# Shaping a minibinder against a MarR-type protein

The target is an HTH marR-type domain-containing protein from unclassified Blastocatellia.

Target sequence: MSLAERSKPQDGDIYSQLTSARSYLRKVDDFYARAAAEHNTTLEHYQVLLAVHCLSEHPLPLRILAEHLVRDRTATGQLCRRMEQLGLLTLTYESNSHRPQLLASLSERGAEVLQTITQAGLGKRDDYLRSLSPDKRSYLAEAVRFSWLEGLELGSDQSRQKKPANHR

Starting minibinder: LTERQIREIVANRAEYINLLAETMEAQGASPETIREFRRQARRELRRLERELRRNRDASREEIRRMNDEFDDDVEARAAALMQ

In silico complex, binder last:
């Protein structure tokens, strides 16, 4: 029996890997969205808190935040003002520098919310992963690696996920 | 570039001018400084609107650069006025 006669995708099937990785990304977003909702906020707010905490400049320029979020600077500014009104961020304007700009920093409450949602979201992710068989977890890990890391040209061997799935 | 897209870009920048002015006020800018900032920033916004209308077939990347240049310029103008 040829591989073309099998009814199911196999390891290395590019189409199956792409759709599995996308589905997992959506599940991860849902884990954090549910965690955020449990704490009276949103995934969108969580993503801002995480970026403000993790990116190298502190306080964080709105310009850099908008680039990271892949959003317009003005839309990012409106989002940050709403979050400031909720007590999650502090916006300041740095006028006395060679690069005057709006800056965002976490409030104490924002930092607490960030930590709480991160712990809850990771918990939901870990519970999901534990519910999978070892074979399913391994397949998912390979699908994520292929979908997001393939083509980086970092000297890694990606032979298992190298071939397109079209001839399968 | 549609008329609706241009209107959206302009409206968002009007709100960004408000955000900057409110932040400047919270940090001690005088009413005179705020009025002058708004005057200058609104003049630059009208210039951006004209440029967008002249460049309706500009690429997405060119439009992004035009918008970023506006955003940078009004931030710099706010700083100059707070001196």
């Amino acid at each position: 029996m040829s591989l073309a006669e099998r009814s199911k995708p196999q390891d290395g099937d590019i189409y199956s890997q792409l759709t599995s990785a996308r589905s997992y990304l959506r599940k991860v977003d849902d884990f954090y969205a549910r965690a955020a909702a449990e704490h009276n906020t949103t995934l969108e707010h969580y993503q801002v808190l995480l970026a403000v905490h993790c990116l190298s400049e502190h306080p964080l320029p709105l310009r850099i935040l908008a680039e990271h979020l892949v959003r317009d600077r003005t839309a990012t500014g409106q989002l940050c003002r709403r979050m400031e009104q909720l007590g999650l961020l502090t916006l300041t304007y740095e006028s006395n520098s060679h690069r005057p700009q709006l800056l965002a920093s976490l409030s104490e409450r924002g930092a607490e919310v960030l930590q709480t949602i991160t712990q809850a979201g990771l918990g939901k992710r870990d519970d999901y992963l534990r519910s999978l068989s070892p074979d399913k977890r391994s397949y998912l890990a390979e699908a994520v690696r292929f979908s997001w890391l393939e083509g980086l040209e970092l000297g890694s061997d990606q032979s298992r996920q190298k071939k397109p799935a079209n001839h399968r | 570039l549609t008329e609706r897209q241009i209107r959206e870009i302009v409206a968002n920048r009007a709100e960004y001018i408000n955000l900057l002015a409110e932040t400047m006020e919270a940090q001690g800018a005088s009413p005179e400084t705020i009025r002058e900032f708004r005057r200058q920033a609104r003049r630059e916004l009208r210039r951006l609107e004209r440029e967008l209308r002249r460049n309706r077939d500009a690429s997405r990347e060119e439009i992004r650069r035009m918008n970023d240049e506006f955003d940078d310029d009004v931030e710099a103008r706010a700083a100059a006025l707070m001196q």

Every structure and binding effect described here is a computer prediction, not a measurement.

## Helix 1 and the target's strands

The first design makes the swaps N12H/T23V/Q27R, and the modelled interaction gets stronger. The binder's T23 lay against target T92, Y93 and L102; valine, similar in shape but without the hydroxyl, packs on L91 and Y93. Q27 hydrogen-bonded to the backbone of target Y93, whereas the longer, charged arginine reaches the L91 backbone and forms a salt bridge with E84. H12 turns simple packing on target T74 into a hydrogen bond involving backbone.

Nearby contacts shift too: the binder's Y16 and L19 leave target L102, while L20 and M24 make new contacts with Y93. No one swap can take the credit, and all three enter the working design.

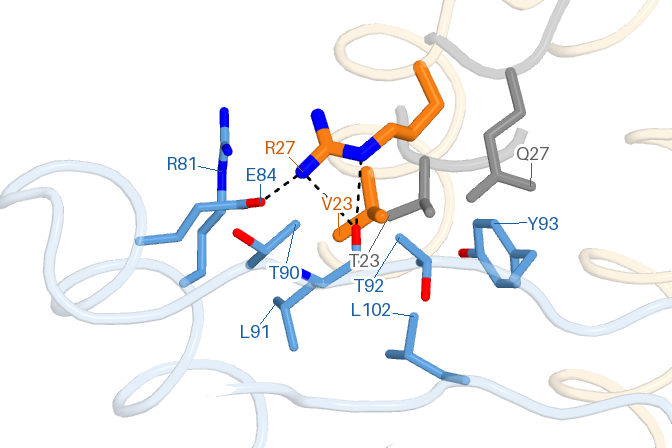
T23V and Q27R near target E84, L91 and Y93, with old side chains in gray, new ones in orange and target residues in blue. Only one of the repeated predictions is pictured each time, with dashes for its possible hydrogen bonds; the description keeps to bonds found in a majority of the models.

## Both helices and the patch from R73 to R81

With L19A/D68T/D71E, computed binding drops sharply, and the binder has no reliable placement. L19 covered target G77 and R81, a surface that alanine is probably too short to reach. D68 only grazed target R73, and D71 packed against it. The lost leucine is a plausible cause, although the acidic positions changed with it.

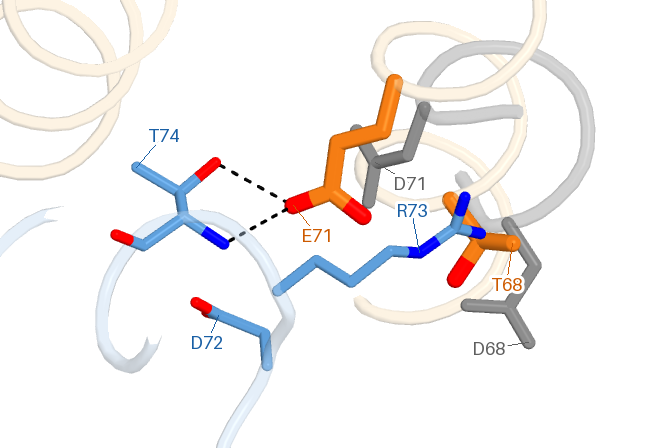
D71E and D68T beside target D72, R73 and T74.

Y16F/V23I/D71S makes the modelled interaction much weaker, leaving no trustworthy pose to inspect. Y16 rested on target L62, R73 and T74, V23 on L91 and Y93, and D71 on R73. The swaps remove a hydroxyl, add a carbon and take away a charge, respectively, and this design alone cannot say which matters.

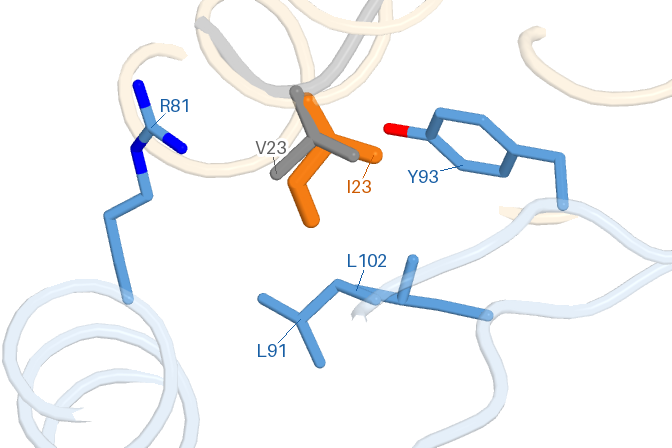
V23I laid onto the earlier design's pose, among target R81, L91, Y93 and L102.

Next comes E22R/D72N/Q83H, for which computed binding falls a long way. The binder's E22 formed a salt bridge with target R81, its D72 paired with R73 and R99, and Q83 hydrogen-bonded to S95. The new complex is too uncertain to read, but reversing one acid and neutralizing another should suit these arginines poorly.

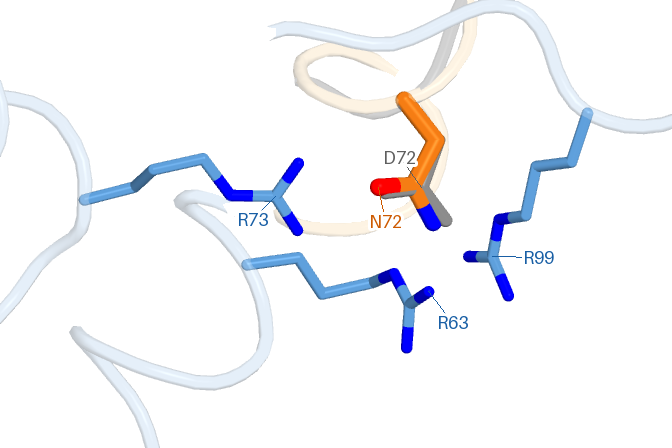
The binder's D72N laid onto the earlier design's pose, near target R63, R73 and R99.

The pair E15Y/M24Y also weakens the modelled interaction greatly, with no settled pose. E15 hydrogen-bonded to target Q78, and M24 packed on Y93. Rigid rings may fit badly where these flexible side chains lay.

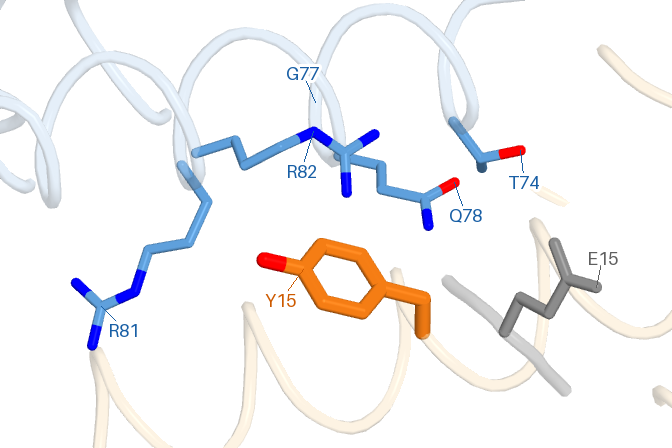
E15Y beside target T74, G77, Q78 and R81.

## Helix 3 and the surface around Y93 and L102

Computed binding goes down steeply for Y16H/E75D/A80S, and the model cannot place the binder with confidence. E75 did several jobs, pairing with target R73, packing on Q101 and L102, and hydrogen-bonding to the L102 backbone. Aspartate keeps the charge but is one carbon shorter, so it may not span these partners. Histidine also offers less surface than Y16 did to target L62, R73 and T74, while A80 had only brushed S95 and P100.

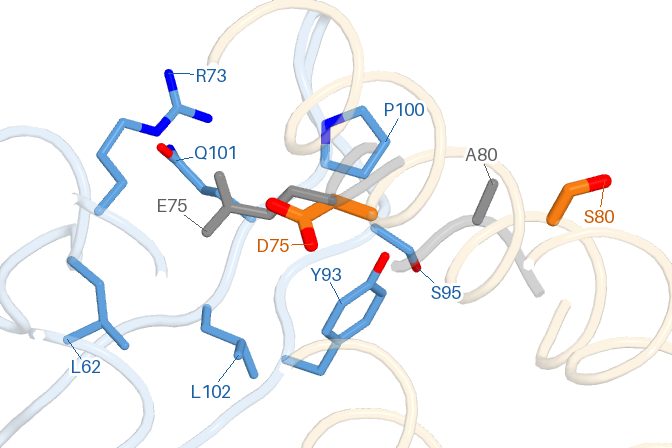
E75D and A80S with target R73, S95, P100, Q101 and L102.

L20V/E75R/M82F gives a far weaker modelled interaction and no dependable arrangement of the chains. Arginine at 75 would put a positive charge where an acid met target R73. L20 and M82 both packed on target Y93, and a shorter, branched valine or a stiff phenylalanine could disturb that fit. The working design stays as it was.

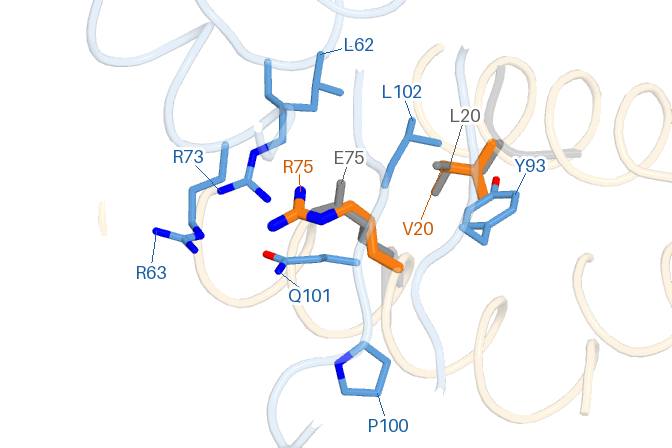
E75R and L20V laid onto the earlier design's pose, near target R73, Y93 and L102.

With D71S/A80E, computed binding goes up. Serine packs on target R73 as D71 did, so this contact appears not to need a charge. Glutamate at 80 packs on target P100, which alanine hardly reached, and the binder's R13 gains a hydrogen bond to T74. Both swaps are carried forward. Since D71S is tolerated here, the earlier loss with Y16F/V23I/D71S more likely came from position 16 or 23.

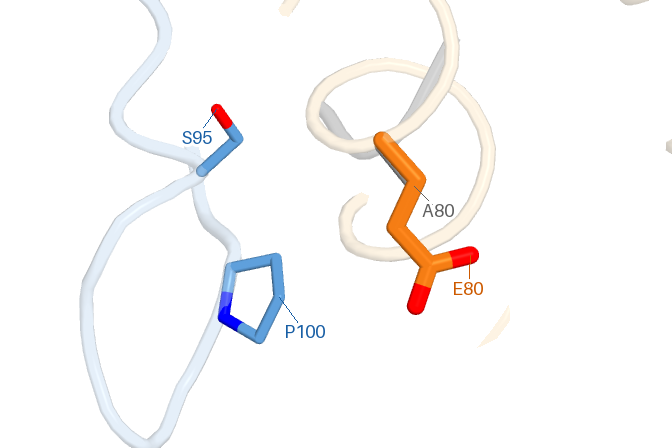
A80E beside target S95 and P100.

## Helix 1 opposite target D72 and T74

R13Q/L20G sends computed binding far down, and the pose becomes uncertain. R13 formed a salt bridge with target D72 and a hydrogen bond with T74; glutamine can hydrogen-bond but has no charge. Glycine removes the side chain with which L20 packed on target Y93, and it tends to loosen a helix.

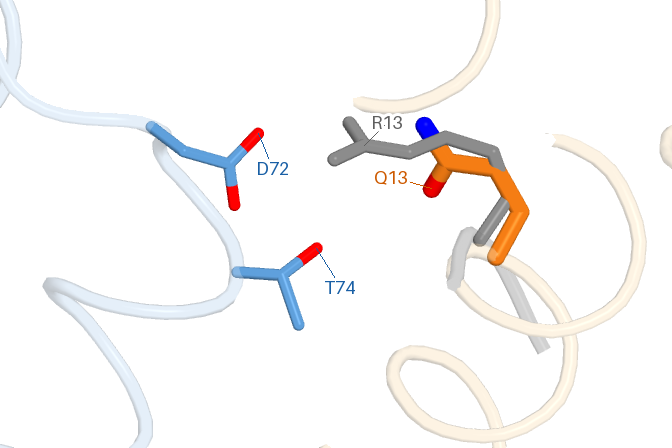
R13Q laid onto the earlier design's pose, opposite target D72 and T74.

In R13Q/A26S, the modelled interaction is again much weaker, with no reliable pose. A26 made only glancing contact with target R81, so suspicion falls on replacing R13, though serine is not yet excluded.

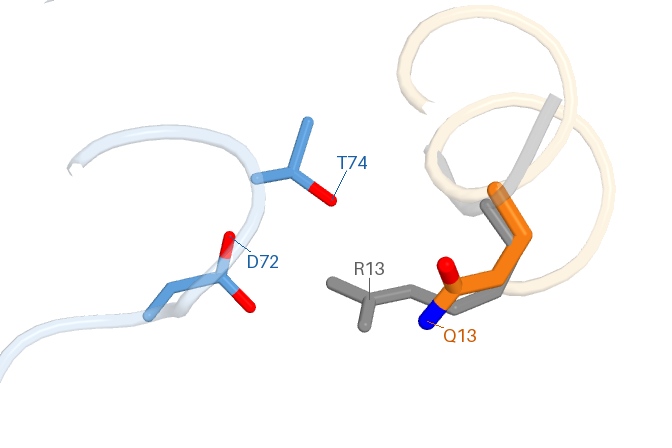
R13Q from R13Q/A26S, laid onto the earlier design's pose near target D72 and T74.

## The two flanks of the interface

A78V/E80Y/M82H lowers computed binding greatly, and no convincing complex emerges. A78 and M82 lay on target Y93, and E80 on P100. Valine adds branched bulk and is less at home in a helix, histidine makes a hydrophobic contact more polar, and tyrosine replaces an acid with a large ring. Any of these could contribute.

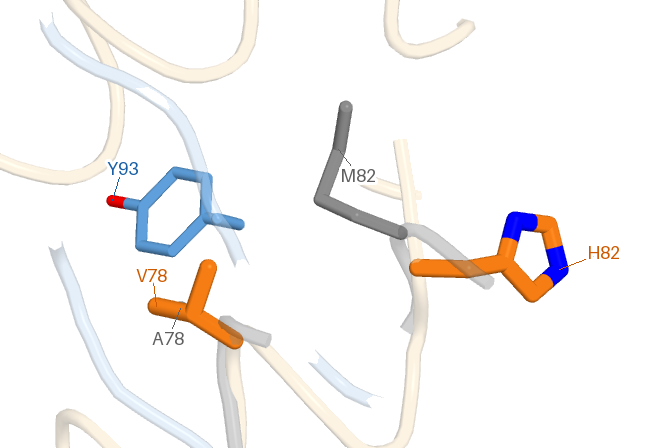
M82H and A78V laid onto the earlier design's pose, around target Y93.

For L19K/E75D, the modelled interaction weakens drastically and the binder's position is unresolved. Lysine would bring a positive charge to where L19 packed on target G77 and R81. Aspartate again shortens the side chain that linked target R73 to the L102 backbone. Both positions have now featured in repeated losses, though never alone.

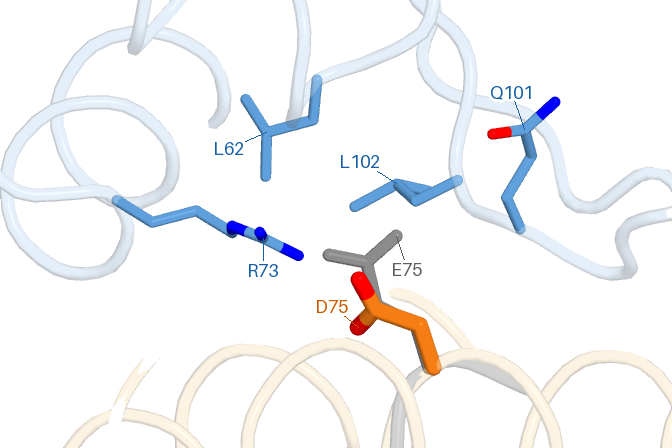
E75D laid onto the earlier design's pose, with target R73, Q101 and L102.

Computed binding is far lower with Q5E/R13Q, which also lacks a credible pose. Q5 had no steady contact with the target, whereas R13 engaged D72 and T74. Glutamine at 13 is common to three large losses, making it the likeliest cause.

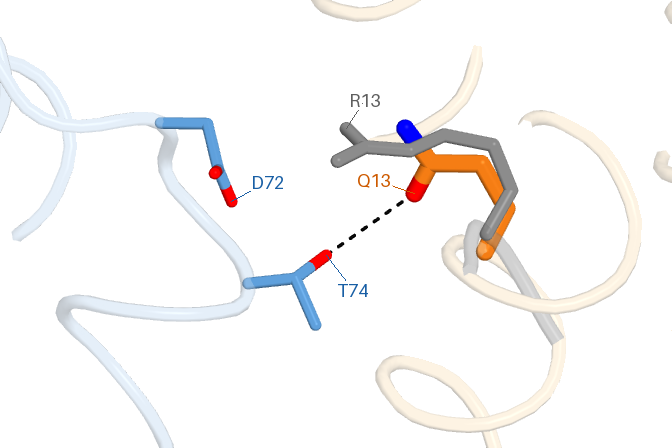
R13Q from Q5E/R13Q, beside target D72 and T74.

R13K/L20G/I63V yields a much weaker modelled interaction, again without a firm placement. Lysine keeps the charge R13 offered target D72, and I63 had no lasting target contact. Glycine once more strips away the packing of L20 on target Y93, a reasonable but unproven explanation.

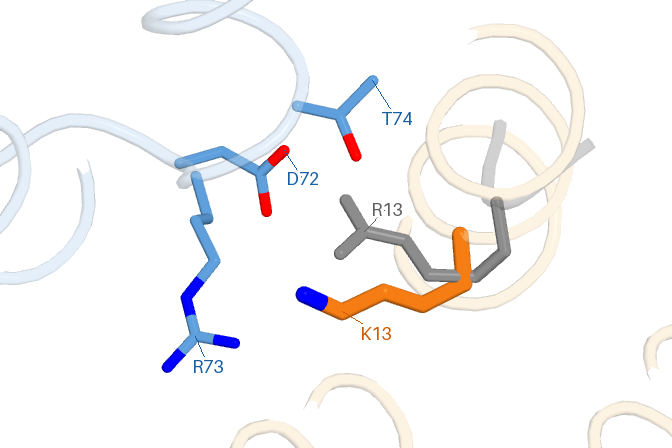
R13K near target D72, R73 and T74.

With L1M/R13K/A26S, computed binding rises, and this becomes the working design. The contacts do not explain the gain. Position 1 has no steady contact before or after, S26 only skims target R81 and E84, and K13 gives up arginine's salt bridge and hydrogen bond, just grazing T74.

Still, the result helps with earlier designs. K13 and S26 are evidently tolerated, which points further toward G20 and Q13 as liabilities. The salt bridge from 13 is dispensable, so glutamine's problem may instead be the loss of positive charge in that area.

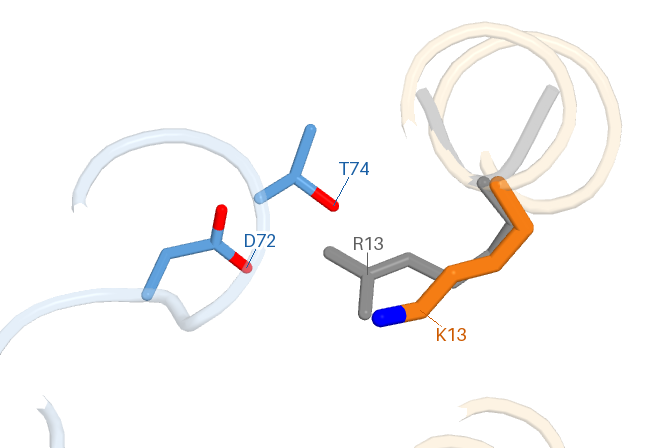
R13K from L1M/R13K/A26S, opposite target D72 and T74.

## Helix 3 against the S95 to P100 loop

A79L/E80V makes the modelled interaction far weaker, and here the new contacts can be read. A79 packed on target Y93, S95 and P100; leucine keeps Y93 and P100 but meets E94 instead of S95. V80 loses the contact glutamate made with P100. The binder's M82 also leaves target Y93, and Q83 leaves S95. The larger leucine may be levering the helix end away, though valine could share the blame.

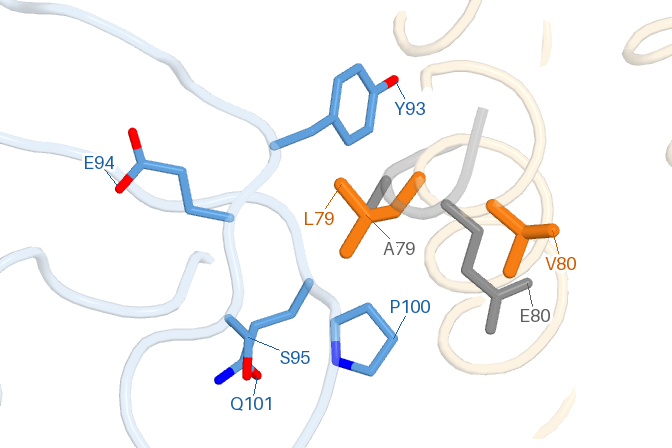
A79L and E80V against target Y93, E94, S95 and P100.

## What the target asks of a binder

The best design overall is the one reached with L1M/R13K/A26S, which also carries N12H/T23V/Q27R and D71S/A80E. Its computed binding is far above that of the starting design, and its interface is predicted with confidence.

Final minibinder: MTERQIREIVAHKAEYINLLAEVMESRGASPETIREFRRQARRELRRLERELRRNRDASREEIRRMNDEFSDDVEARAAELMQ

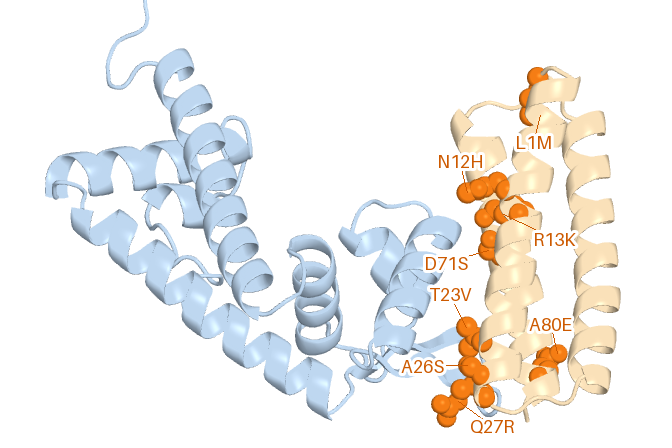
The whole final complex, with the target in pale blue, the binder in pale orange and side chains that differ from the start as orange spheres.

The predictions favor a largely hydrophobic cradle for target Y93, built from the binder's L20, V23, M24, A78, A79 and M82. Alongside it, they favor tyrosine at 16 against target L62, R73 and T74, and leucine at 19 over G77 and R81. Alanine seems to suit 78 and 79, where there may be little room.

Target R73 is best met by the binder's acidic D72 and E75, with glutamate's length also reaching the L102 backbone; serine suffices at 71. At the edges, the models favor H12 hydrogen-bonded to target D72, a basic side chain at 13, and glutamate at 80 resting on P100. R27 arrived with a predicted gain, but its salt bridge is not among the final design's main contacts.

The predictions argue against glycine at 20, glutamine at 13, a shortened or positive side chain at 19 or 75, loss of the acids facing the target's arginines, and extra bulk around target Y93. Because every design combined swaps, these preferences are inferences from the pattern as a whole.